The starting design is a 64-residue helical minibinder set against a MarR-family DNA-binding transcriptional regulator from Thermomonosporaceae.

Target sequence: MGNFGIDDLKLYGPMEEWPVGRLFAAASRLAGPVVWRIVEKHGISPAGYFLLRLLIVEDGLRPGEVAKRLHVTPATVTSVVDTLERNGHVRREPSYRDRRGVMLRITDSGRELLAEKAEPIGRDLGRLYDVADPEDVEAVRRFLLRLIQRLENYPHDNDLHDDNDDDEEAEGDGA

Starting binder: SALERLRELLENGEDTPEELHKIIFDNPDVTVDEVMDVLDDFGKGGPPGYFAVKLAVMERDRRQ

Predicted complex (target, then binder):
């Protein structure tokens, strides 16, 4: 648990007075280790668990696509997949897009493992975040839904004024 | 230092998963908390960042 240090006290005062965005960042920073530990306590590797959850939603991903979604290297994905494949939860198939590549598929055994673990892990995570007074729940829900929508619609770099540096298309080519 | 190099990568938008992994692997004394504190300064201190850093540290430590 990090010390929210002297710079935050100088800039924002005590934590009760911090802007909502700063509080959201602080909570997010603290959540990673706790979520990791909760998943571990249920007897499954957190990396394996979240890889299986990804594949249940998007089966047939290439390792590079999984790496991008999980924000890790492809070598790390390979290591996690090796363990899952050895245990029968994932299989590699040849990729139609790349003769040298593979696609990762969840197996029936992987689906059964996820079904066994998802509900108890989900209950523990739900209890972790169940901290609002009942009268505040809908306001919190509304805030988070609006925040998610704004973040999902936020322009990427290629959608900002920097995207006009992209392609000059040499224009005259239009014909 | 390792953390100064990481900060430089983040400032320049060059903080790929590969560069982060390399910094962690090449620097056995760098801790998860130290890396996360730097990432947090750039808005990357949430759970996905933690998982990436944790996995890299675990991989590094298995080689020792």
């Amino acid at each position: 648990m990090g010390n929210f240090g002297i710079d935050d006290l100088k800039l924002y005062g005590p934590m009760e007075e911090w802007p909502v965005g700063r509080l959201f960042a602080a909570a997010s920073r603290l959540a990673g280790p706790v979520v990791w530990r909760i998943v571990e306590k249920h007897g499954i590797s957190p990396a394996g668990y979240f890889l299986l959850r990804l594949l249940i939603v998007e089966d047939g991903l290439r390792p590079g696509e999984v790496a991008k979604r999980l924000h890790v290297t492809p070598a790390t994905v390979t290591s996690v997949v090796d363990t899952l494949e050895r245990n029968g939860h994932v299989r590699r198939e040849p990729s139609y897009r790349d003769r040298r590549g593979v696609m990762l598929r969840i197996t029936d055994s992987g689906r059964e493992l996820l079904a066994e673990k998802a509900e108890p892990i989900g209950r523990d995570l739900g209890r972790l975040y169940d901290v609002a007074d009942p009268e505040d729940v809908e306001a919190v829900r509304r805030f988070l839904l609006r925040l998610i929508q704004r973040l999902e619609n936020y322009p990427h770099d290629n959608d900002l004024h920097d995207d006009n540096d992209d392609d000059e298309e040499a224009e005259g080519d239009g014909a | 230092s390792a953390l100064e190099r990481l900060r430089e990568l983040l400032e320049n938008g060059e903080d790929t998963p590969e560069e982060l992994h390399k910094i962690i692997f090449d620097n056995p004394d760098v801790t998860v908390d130290e890396v996360m504190d730097v990432l947090d300064d750039f808005g990357k201190g949430g759970p996905p960042g933690y998982f990436a850093v944790k996995l890299a540290v675990m991989e590094r430590d298995r080689r020792q």

The binder's second helix rests against a target loop at His71, Val72 and Thr73. Its third helix faces target Arg29, which forms a salt bridge with binder Asp37. Its fourth helix lays Tyr50, Phe51, Lys54, Leu55 and Met58 around target Trp36, while binder Glu59 hydrogen-bonds to target Thr76.

All structures and binding effects here are computed estimates that experiments would have to confirm. Every substitution is in the binder, and each mutant is compared with the baseline, the best design up to that point.

## Positions 40 and 51

Is the binder weaker or stronger with Asp40 to Gly and Phe51 to Trp? Much weaker, the prediction says, with no reliable pose. Asp40 normally touches target Arg29, and Phe51 lies against target Trp36 and Phe50. Glycine may loosen the third helix, or the larger indole may not fit.

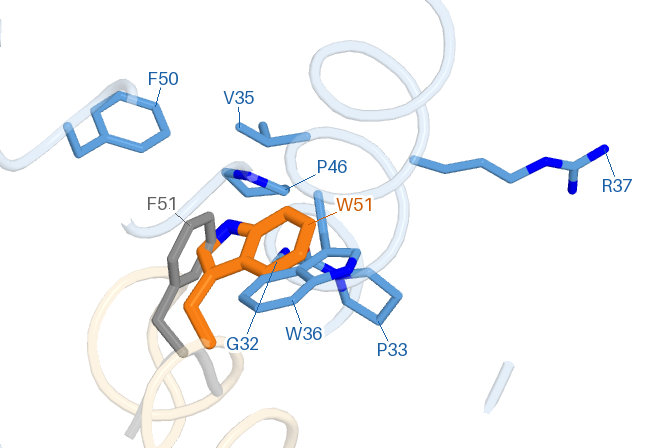
Phe51 to Trp, overlaid on the earlier pose near target Trp36 and Phe50, with the old side chain gray, the new one orange and target residues blue. These views use one predicted model apiece and draw its polar contacts as dashes; some don't hold up in repeat predictions, and the text doesn't count them.

## Positions 47 and 49

Would a mutant with Pro47 to Phe and Gly49 to Ser bind better or worse? Better; predicted binding improves, and it becomes the baseline. Pro47 touches target Ala31 and Gly32, whereas Phe47 reaches Gly32, Val35 and Phe50, plausibly covering more nonpolar surface. Position 49 makes no lasting contact either way, though serine could steady the helix. Elsewhere, binder Phe51 adds target Ala47 and Leu70, and binder Asp33 gains a salt bridge to target Arg29.

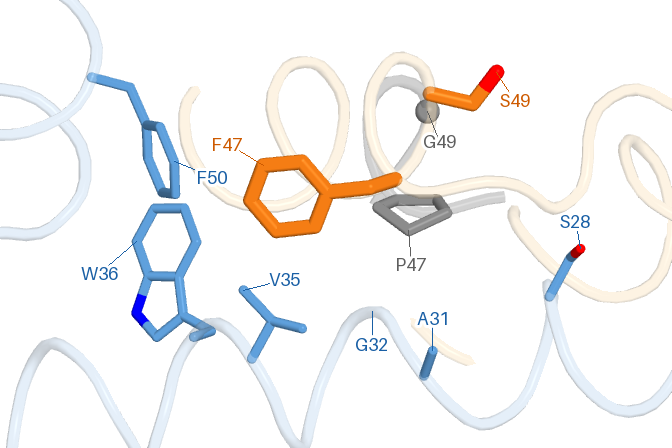
Pro47 to Phe and Gly49 to Ser, with target Gly32, Val35 and Phe50.

## Positions 50 and 52

What do Tyr50 to Gln and Ala52 to Gly do to binding strength? It falls sharply in the prediction, and the complex is no longer well defined. Tyr50 covers target Gly32, Pro33 and Trp36, a surface that flexible, polar glutamine probably suits poorly. Ala52 only grazes target His71 and Val72, but glycine could weaken its helix.

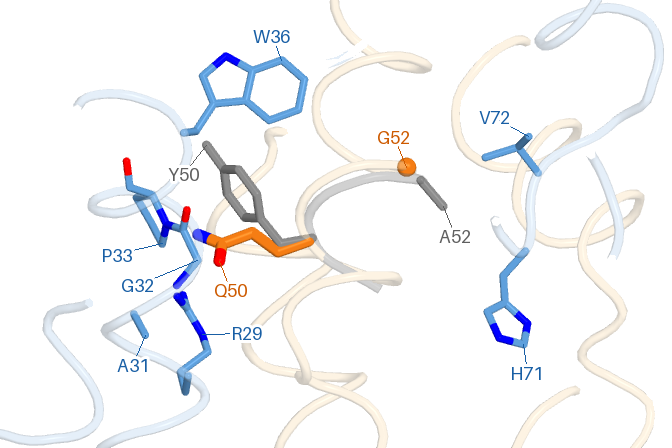
Tyr50 to Gln and Ala52 to Gly, overlaid on the earlier pose near target Pro33, Trp36 and His71.

## Positions 21 and 55

If built, would a mutant with His21 to Lys and Leu55 to Met beat the baseline? Most likely, yes: it is predicted to bind better, and both substitutions carry forward. Lys21 keeps histidine's contact with target Thr73 and adds hydrogen bonds to Thr73 and Thr76, whose hydroxyls suit its amine. Met55 meets target Trp36, Ala47 and Thr76, just as leucine does. The new bonds offer an explanation, although methionine may also fit better.

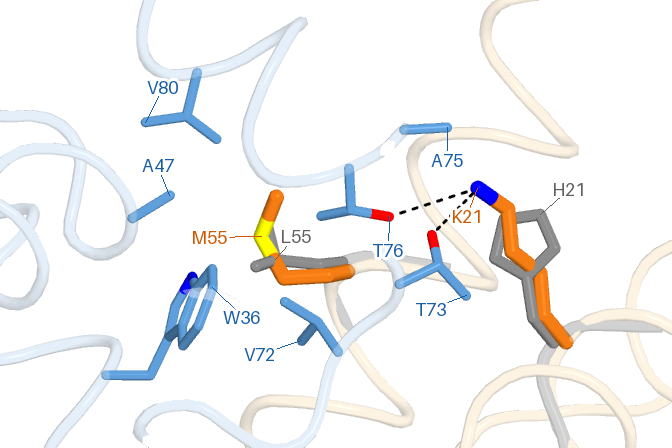
His21 to Lys and Leu55 to Met, with target Trp36, Ala47, Thr73 and Thr76.

## Positions 50 and 59

Do Tyr50 to Phe and Glu59 to Ile improve the fit? No, predicted binding worsens greatly, leaving no trustworthy pose. Phenylalanine keeps the ring that covers target Pro33 and Trp36 but drops the hydroxyl. Isoleucine cannot reproduce Glu59's hydrogen bond to target Thr76. Either loss could matter.

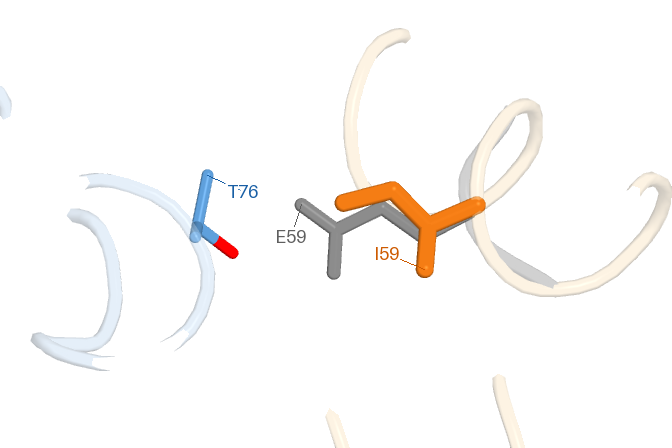
Glu59 to Ile, overlaid on the earlier pose beside target Thr76.

## Positions 36 and 41

Weaker or stronger with Met36 to Leu and Asp41 to Gly? Far weaker by prediction, and the binder's placement becomes uncertain. In the baseline, Met36 leans on target Arg29 and Asp41 hydrogen-bonds to target Asn3. Branched leucine may follow the arginine less well, while glycine gives up the bonding side chain.

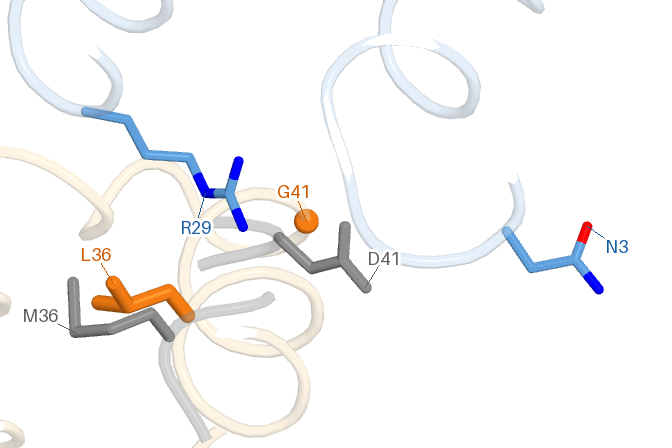
Met36 to Leu and Asp41 to Gly, with target Asn3 and Arg29.

## Positions 33 and 59

Does a mutant with Asp33 to Trp and Glu59 to Ile bind better or worse than the baseline? Much worse, as modelled, with no convincing arrangement. Hydrophobic side chains replace both Asp33's salt bridge to target Arg29 and Glu59's hydrogen bond to target Thr76. Ile59 has now accompanied two large drops, so tryptophan need not be the cause.

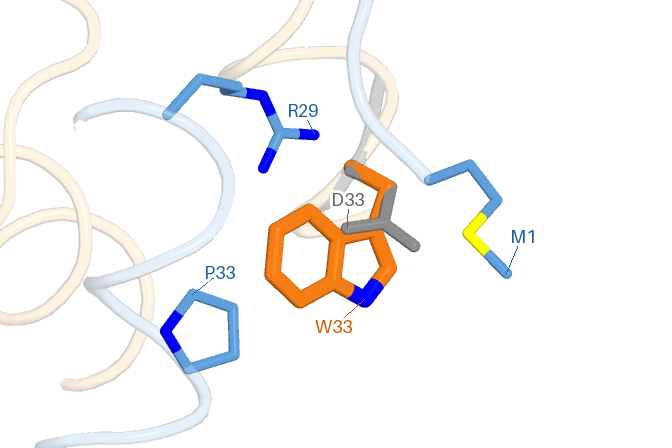
Asp33 to Trp, overlaid on the earlier pose near target Arg29 and Pro33.

## Positions 45 and 47

How do Gly45 to Ser and Phe47 to Leu affect binding? Computed strength decreases steeply, and no dependable pose emerges. Leucine offers less surface than Phe47 to target Gly32, Val35 and Phe50. Gly45 just brushes target Ser28 and Arg29, but its loop may need a backbone shape that glycine adopts most easily.

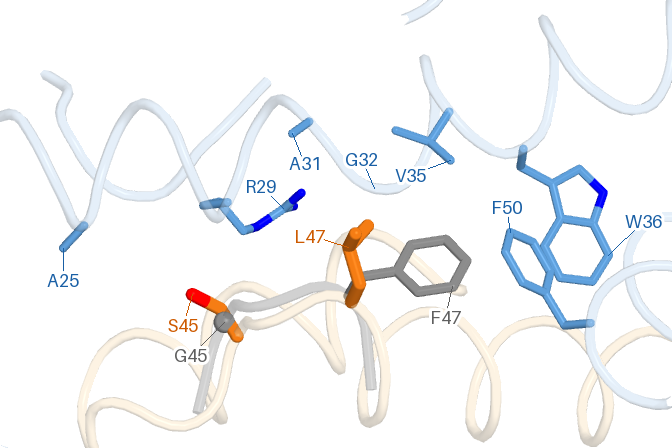
Gly45 to Ser and Phe47 to Leu, overlaid on the earlier pose near target Arg29, Val35 and Phe50.

## Positions 18 and 59

Would Glu18 to Phe with Glu59 to Lys outdo the baseline? Probably not; the mutant is predicted to fall far short, without a settled position. Glu18 touches target Thr73 and Glu59 bonds to target Thr76. A bulky ring and a reversed charge may both sit poorly on this polar patch.

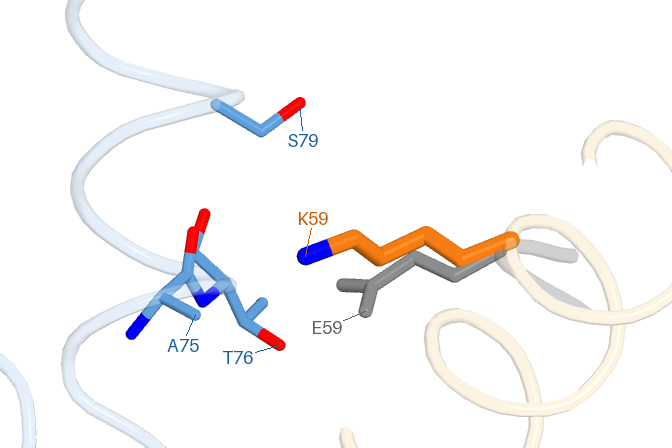
Glu59 to Lys, overlaid on the earlier pose near target Ala75, Thr76 and Ser79.

## Positions 37 and 54

Do Asp37 to Asn and Lys54 to His make the surfaces more complementary? No, modelled binding worsens considerably. The salt bridge from position 37 to target Arg29 becomes a hydrogen bond. His54 keeps lysine's contact with target Trp36 and adds a hydrogen bond, but binder Met58 loses touch with that ring. The lost charge pairing and packing apparently outweigh the gain.

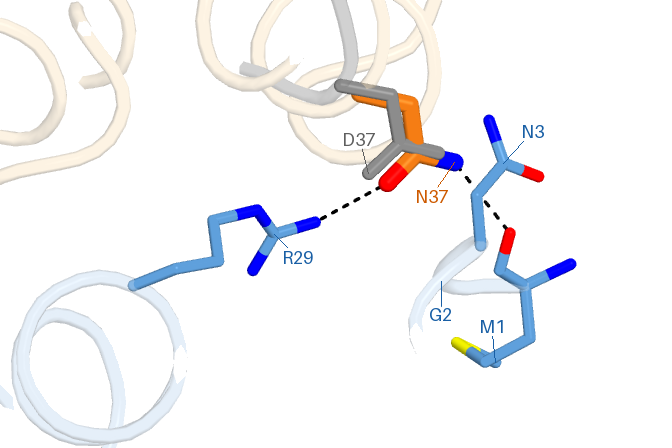
Asp37 to Asn, with target Asn3 and Arg29.

## Positions 21 and 47

Is the binder weaker or stronger with Lys21 to His and Phe47 to Pro? Much weaker, by prediction. Both restore starting residues. His21 lacks the hydrogen bonds to target Thr73 and Thr76, and Pro47 trades target Val35 and Phe50 for Ala31. Binder Glu18 also leaves target Thr73, and a new hydrogen bond from binder Arg62 to target Ser79 does not compensate. This supports Lys21 and Phe47 as a pair, without separating them.

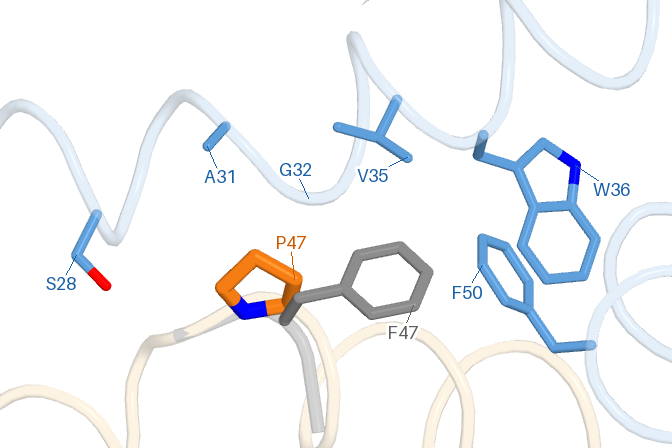
Phe47 to Pro, with target Ala31, Gly32, Val35 and Phe50.

## Positions 37 and 55

Should we expect better or worse binding from Asp37 to Gln with Met55 to Gln? Worse; predicted binding drops a long way, and the pose becomes doubtful. Gln37 has no charge to pair with target Arg29. Gln55 is about methionine's size, but would bring a polar amide to the largely nonpolar site by target Trp36 and Ala47.

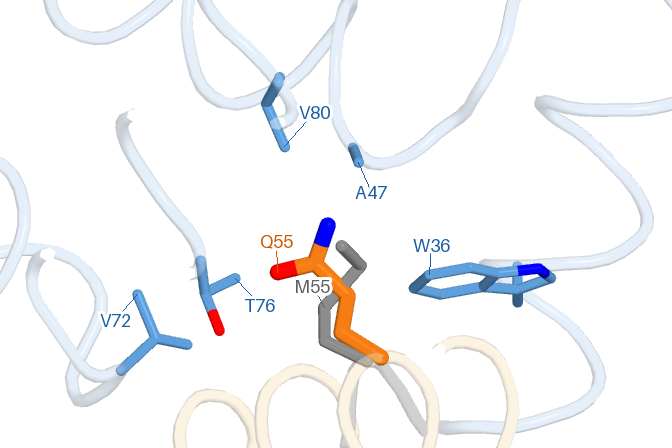
Met55 to Gln, overlaid on the earlier pose near target Trp36, Ala47 and Thr76.

## Positions 37 and 50

What is the impact of Asp37 to Asn and Tyr50 to His? Predicted binding strength decreases greatly, with no clear binding arrangement. The charge facing target Arg29 goes again, and a smaller ring must cover target Gly32, Pro33 and Trp36. Asn37 still allows a pose when paired with His54, which hints that His50 adds trouble of its own.

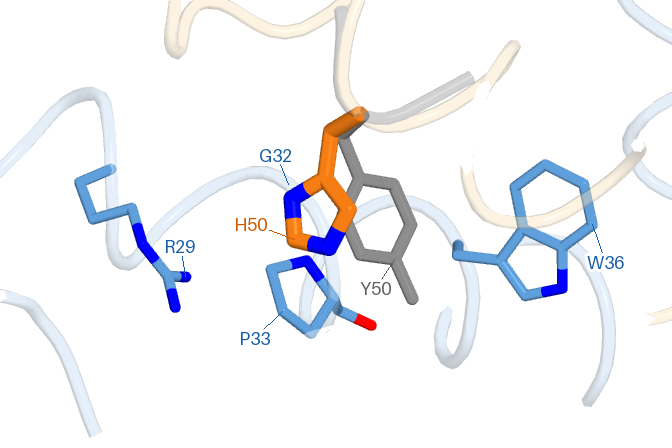
Tyr50 to His, overlaid on the earlier pose near target Gly32, Pro33 and Trp36.

## Positions 45 and 51

Would a mutant carrying Gly45 to Glu and Phe51 to Ile beat the baseline? Probably not; it is computed to be far weaker and cannot be placed reliably. Phe51 nestles among target Trp36, Ala47, Phe50, Leu70 and Val72. Isoleucine is hydrophobic but lacks that flat shape, and glutamate may strain the loop beside target Arg29.

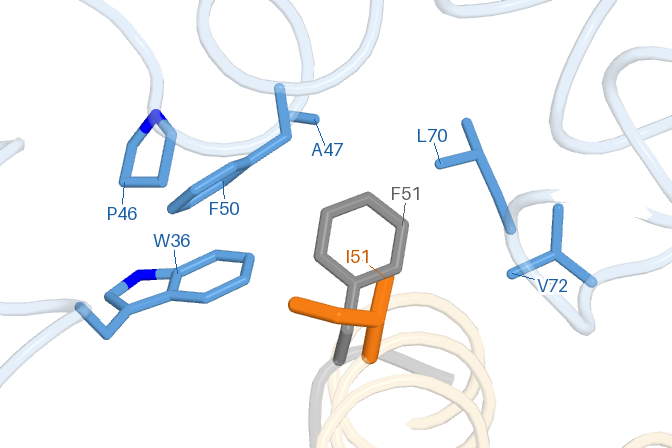
Phe51 to Ile, overlaid on the earlier pose near target Trp36, Phe50 and Leu70.

## Positions 45 and 51 again

Do Gly45 to Tyr and Phe51 to Ser improve the match? No, predicted binding is far worse, and the pose is unresolved. Small, polar serine would leave the hydrophobic site by target Trp36 and Phe50 mostly empty, while tyrosine could crowd the loop near target Ser28 and Arg29.

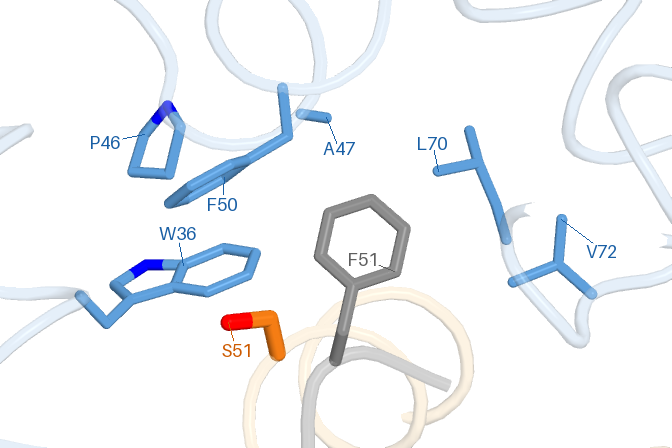
Phe51 to Ser, overlaid on the earlier pose near target Trp36, Phe50 and Leu70.

## Positions 40 and 50

Weaker or stronger with Asp40 to Glu and Tyr50 to His? Far weaker in the model, which finds no secure placement. Glutamate keeps the charge beside target Arg29 and only lengthens the side chain. Suspicion therefore falls more on histidine, which again replaces the broad ring over target Pro33 and Trp36.

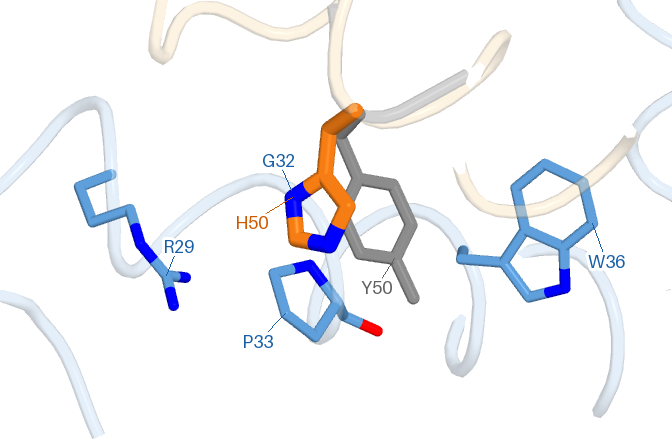
Tyr50 to His, overlaid on the earlier pose near target Arg29, Pro33 and Trp36.

## Positions 21 and 40

Does Lys21 to Arg with Asp40 to Glu bind better or worse? Neither; predicted binding is about the same, and the baseline stays. Arg21 still touches target Thr73 but loses lysine's hydrogen bonds. Glu40 keeps the contact with target Arg29, adds Phe4, and forms salt bridges with Arg22 and Arg29. Binder Asp33 also gains a backbone hydrogen bond to that Arg29. Gains and losses may cancel, and this tolerance of Glu40 points further toward His50 in the previous mutant.

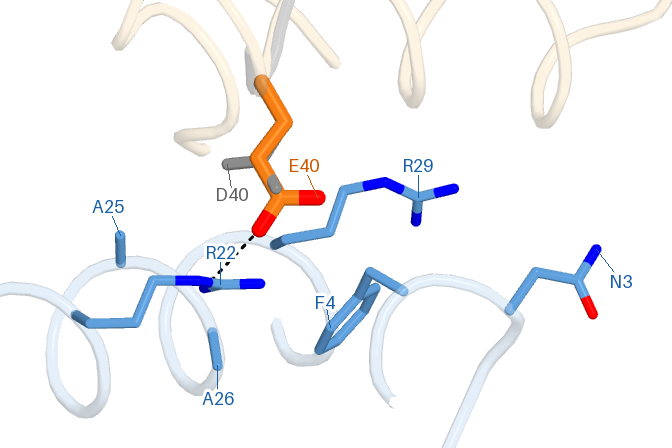
Asp40 to Glu, with target Phe4, Arg22 and Arg29.

## Positions 17 and 55

What happens to binding strength with Pro17 to Met and Met55 to Arg? It is predicted to plunge, with no credible pose. Pro17 rests against target His71 and Val72, where its rigidity may help. Arg55 would push a charge against target Trp36 and Ala47, a site that so far favors leucine or methionine.

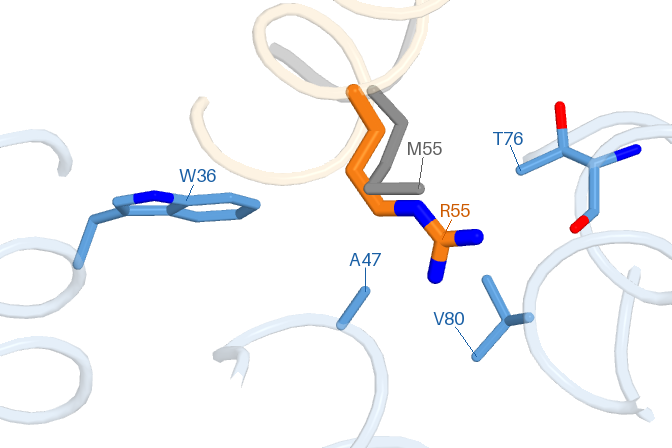
Met55 to Arg, overlaid on the earlier pose near target Trp36, Ala47 and Thr76.

## Positions 40 and 44

If built, would a mutant with Asp40 to Ala and Lys44 to Arg beat the baseline? Most likely, yes: predicted binding improves, and both substitutions are kept. Ala40 touches target Arg29 as aspartate does, and neither residue at loop position 44 holds a target contact. The contacts do not explain the gain, though alanine's preference for helices might contribute.

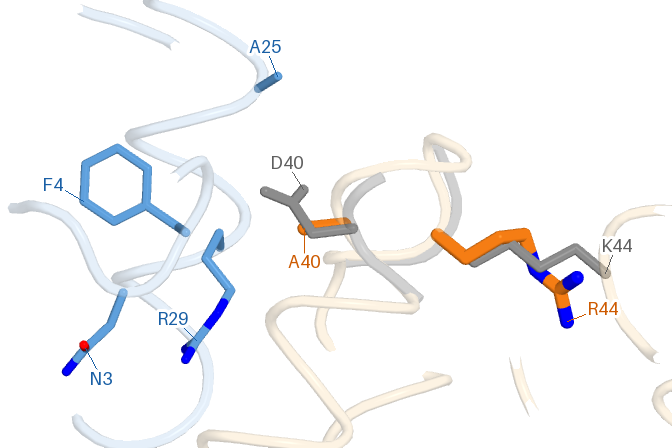
Asp40 to Ala and Lys44 to Arg, with target Asn3, Phe4 and Arg29.

## What the target wants

That last mutant is the best overall, with a confidently modelled interface and far better predicted binding than the start. It carries Lys21, Ala40, Arg44, Phe47, Ser49 and Met55.

Final binder: SALERLRELLENGEDTPEELKKIIFDNPDVTVDEVMDVLADFGRGGFPSYFAVKMAVMERDRRQ

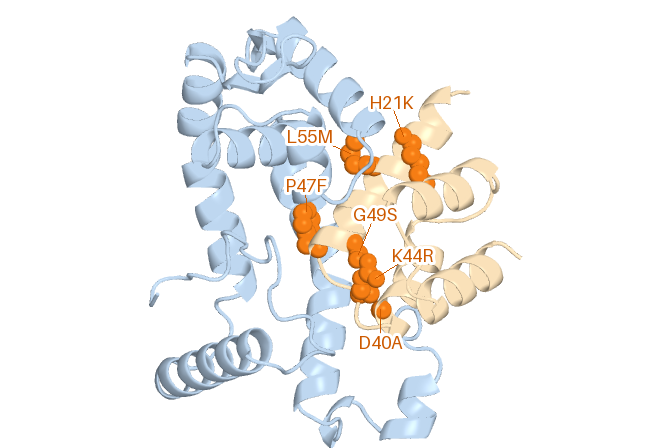
The final complex, with the target pale blue, the binder pale orange and side chains that differ from the start as orange spheres.

Because substitutions come in pairs, each position's preference is an inference. The predictions favor an aromatic center on the binder's fourth helix: Phe47 against target Val35 and Phe50, Tyr50 over target Pro33 and Trp36, and Phe51 among target Trp36, Phe50 and Leu70. Binder Lys54, Met55 and Met58 complete the cover of target Trp36, with a nonpolar side chain preferred at 55.

Around this center, they favor matched polar partners. Binder Asp33 and Asp37 pair with target Arg29, with binder Met36 alongside, while position 40 needs no charge. Binder Lys21 bonds to target Thr73 and Thr76, and binder Glu59 to Thr76, with binder Pro17 and Glu18 resting on the nearby target loop.

They weigh against shrinking or reshaping the aromatic side chains, putting glutamine or arginine at 55, removing the acids at 33, 37 or 59, replacing Gly45, and introducing glycine into the helices.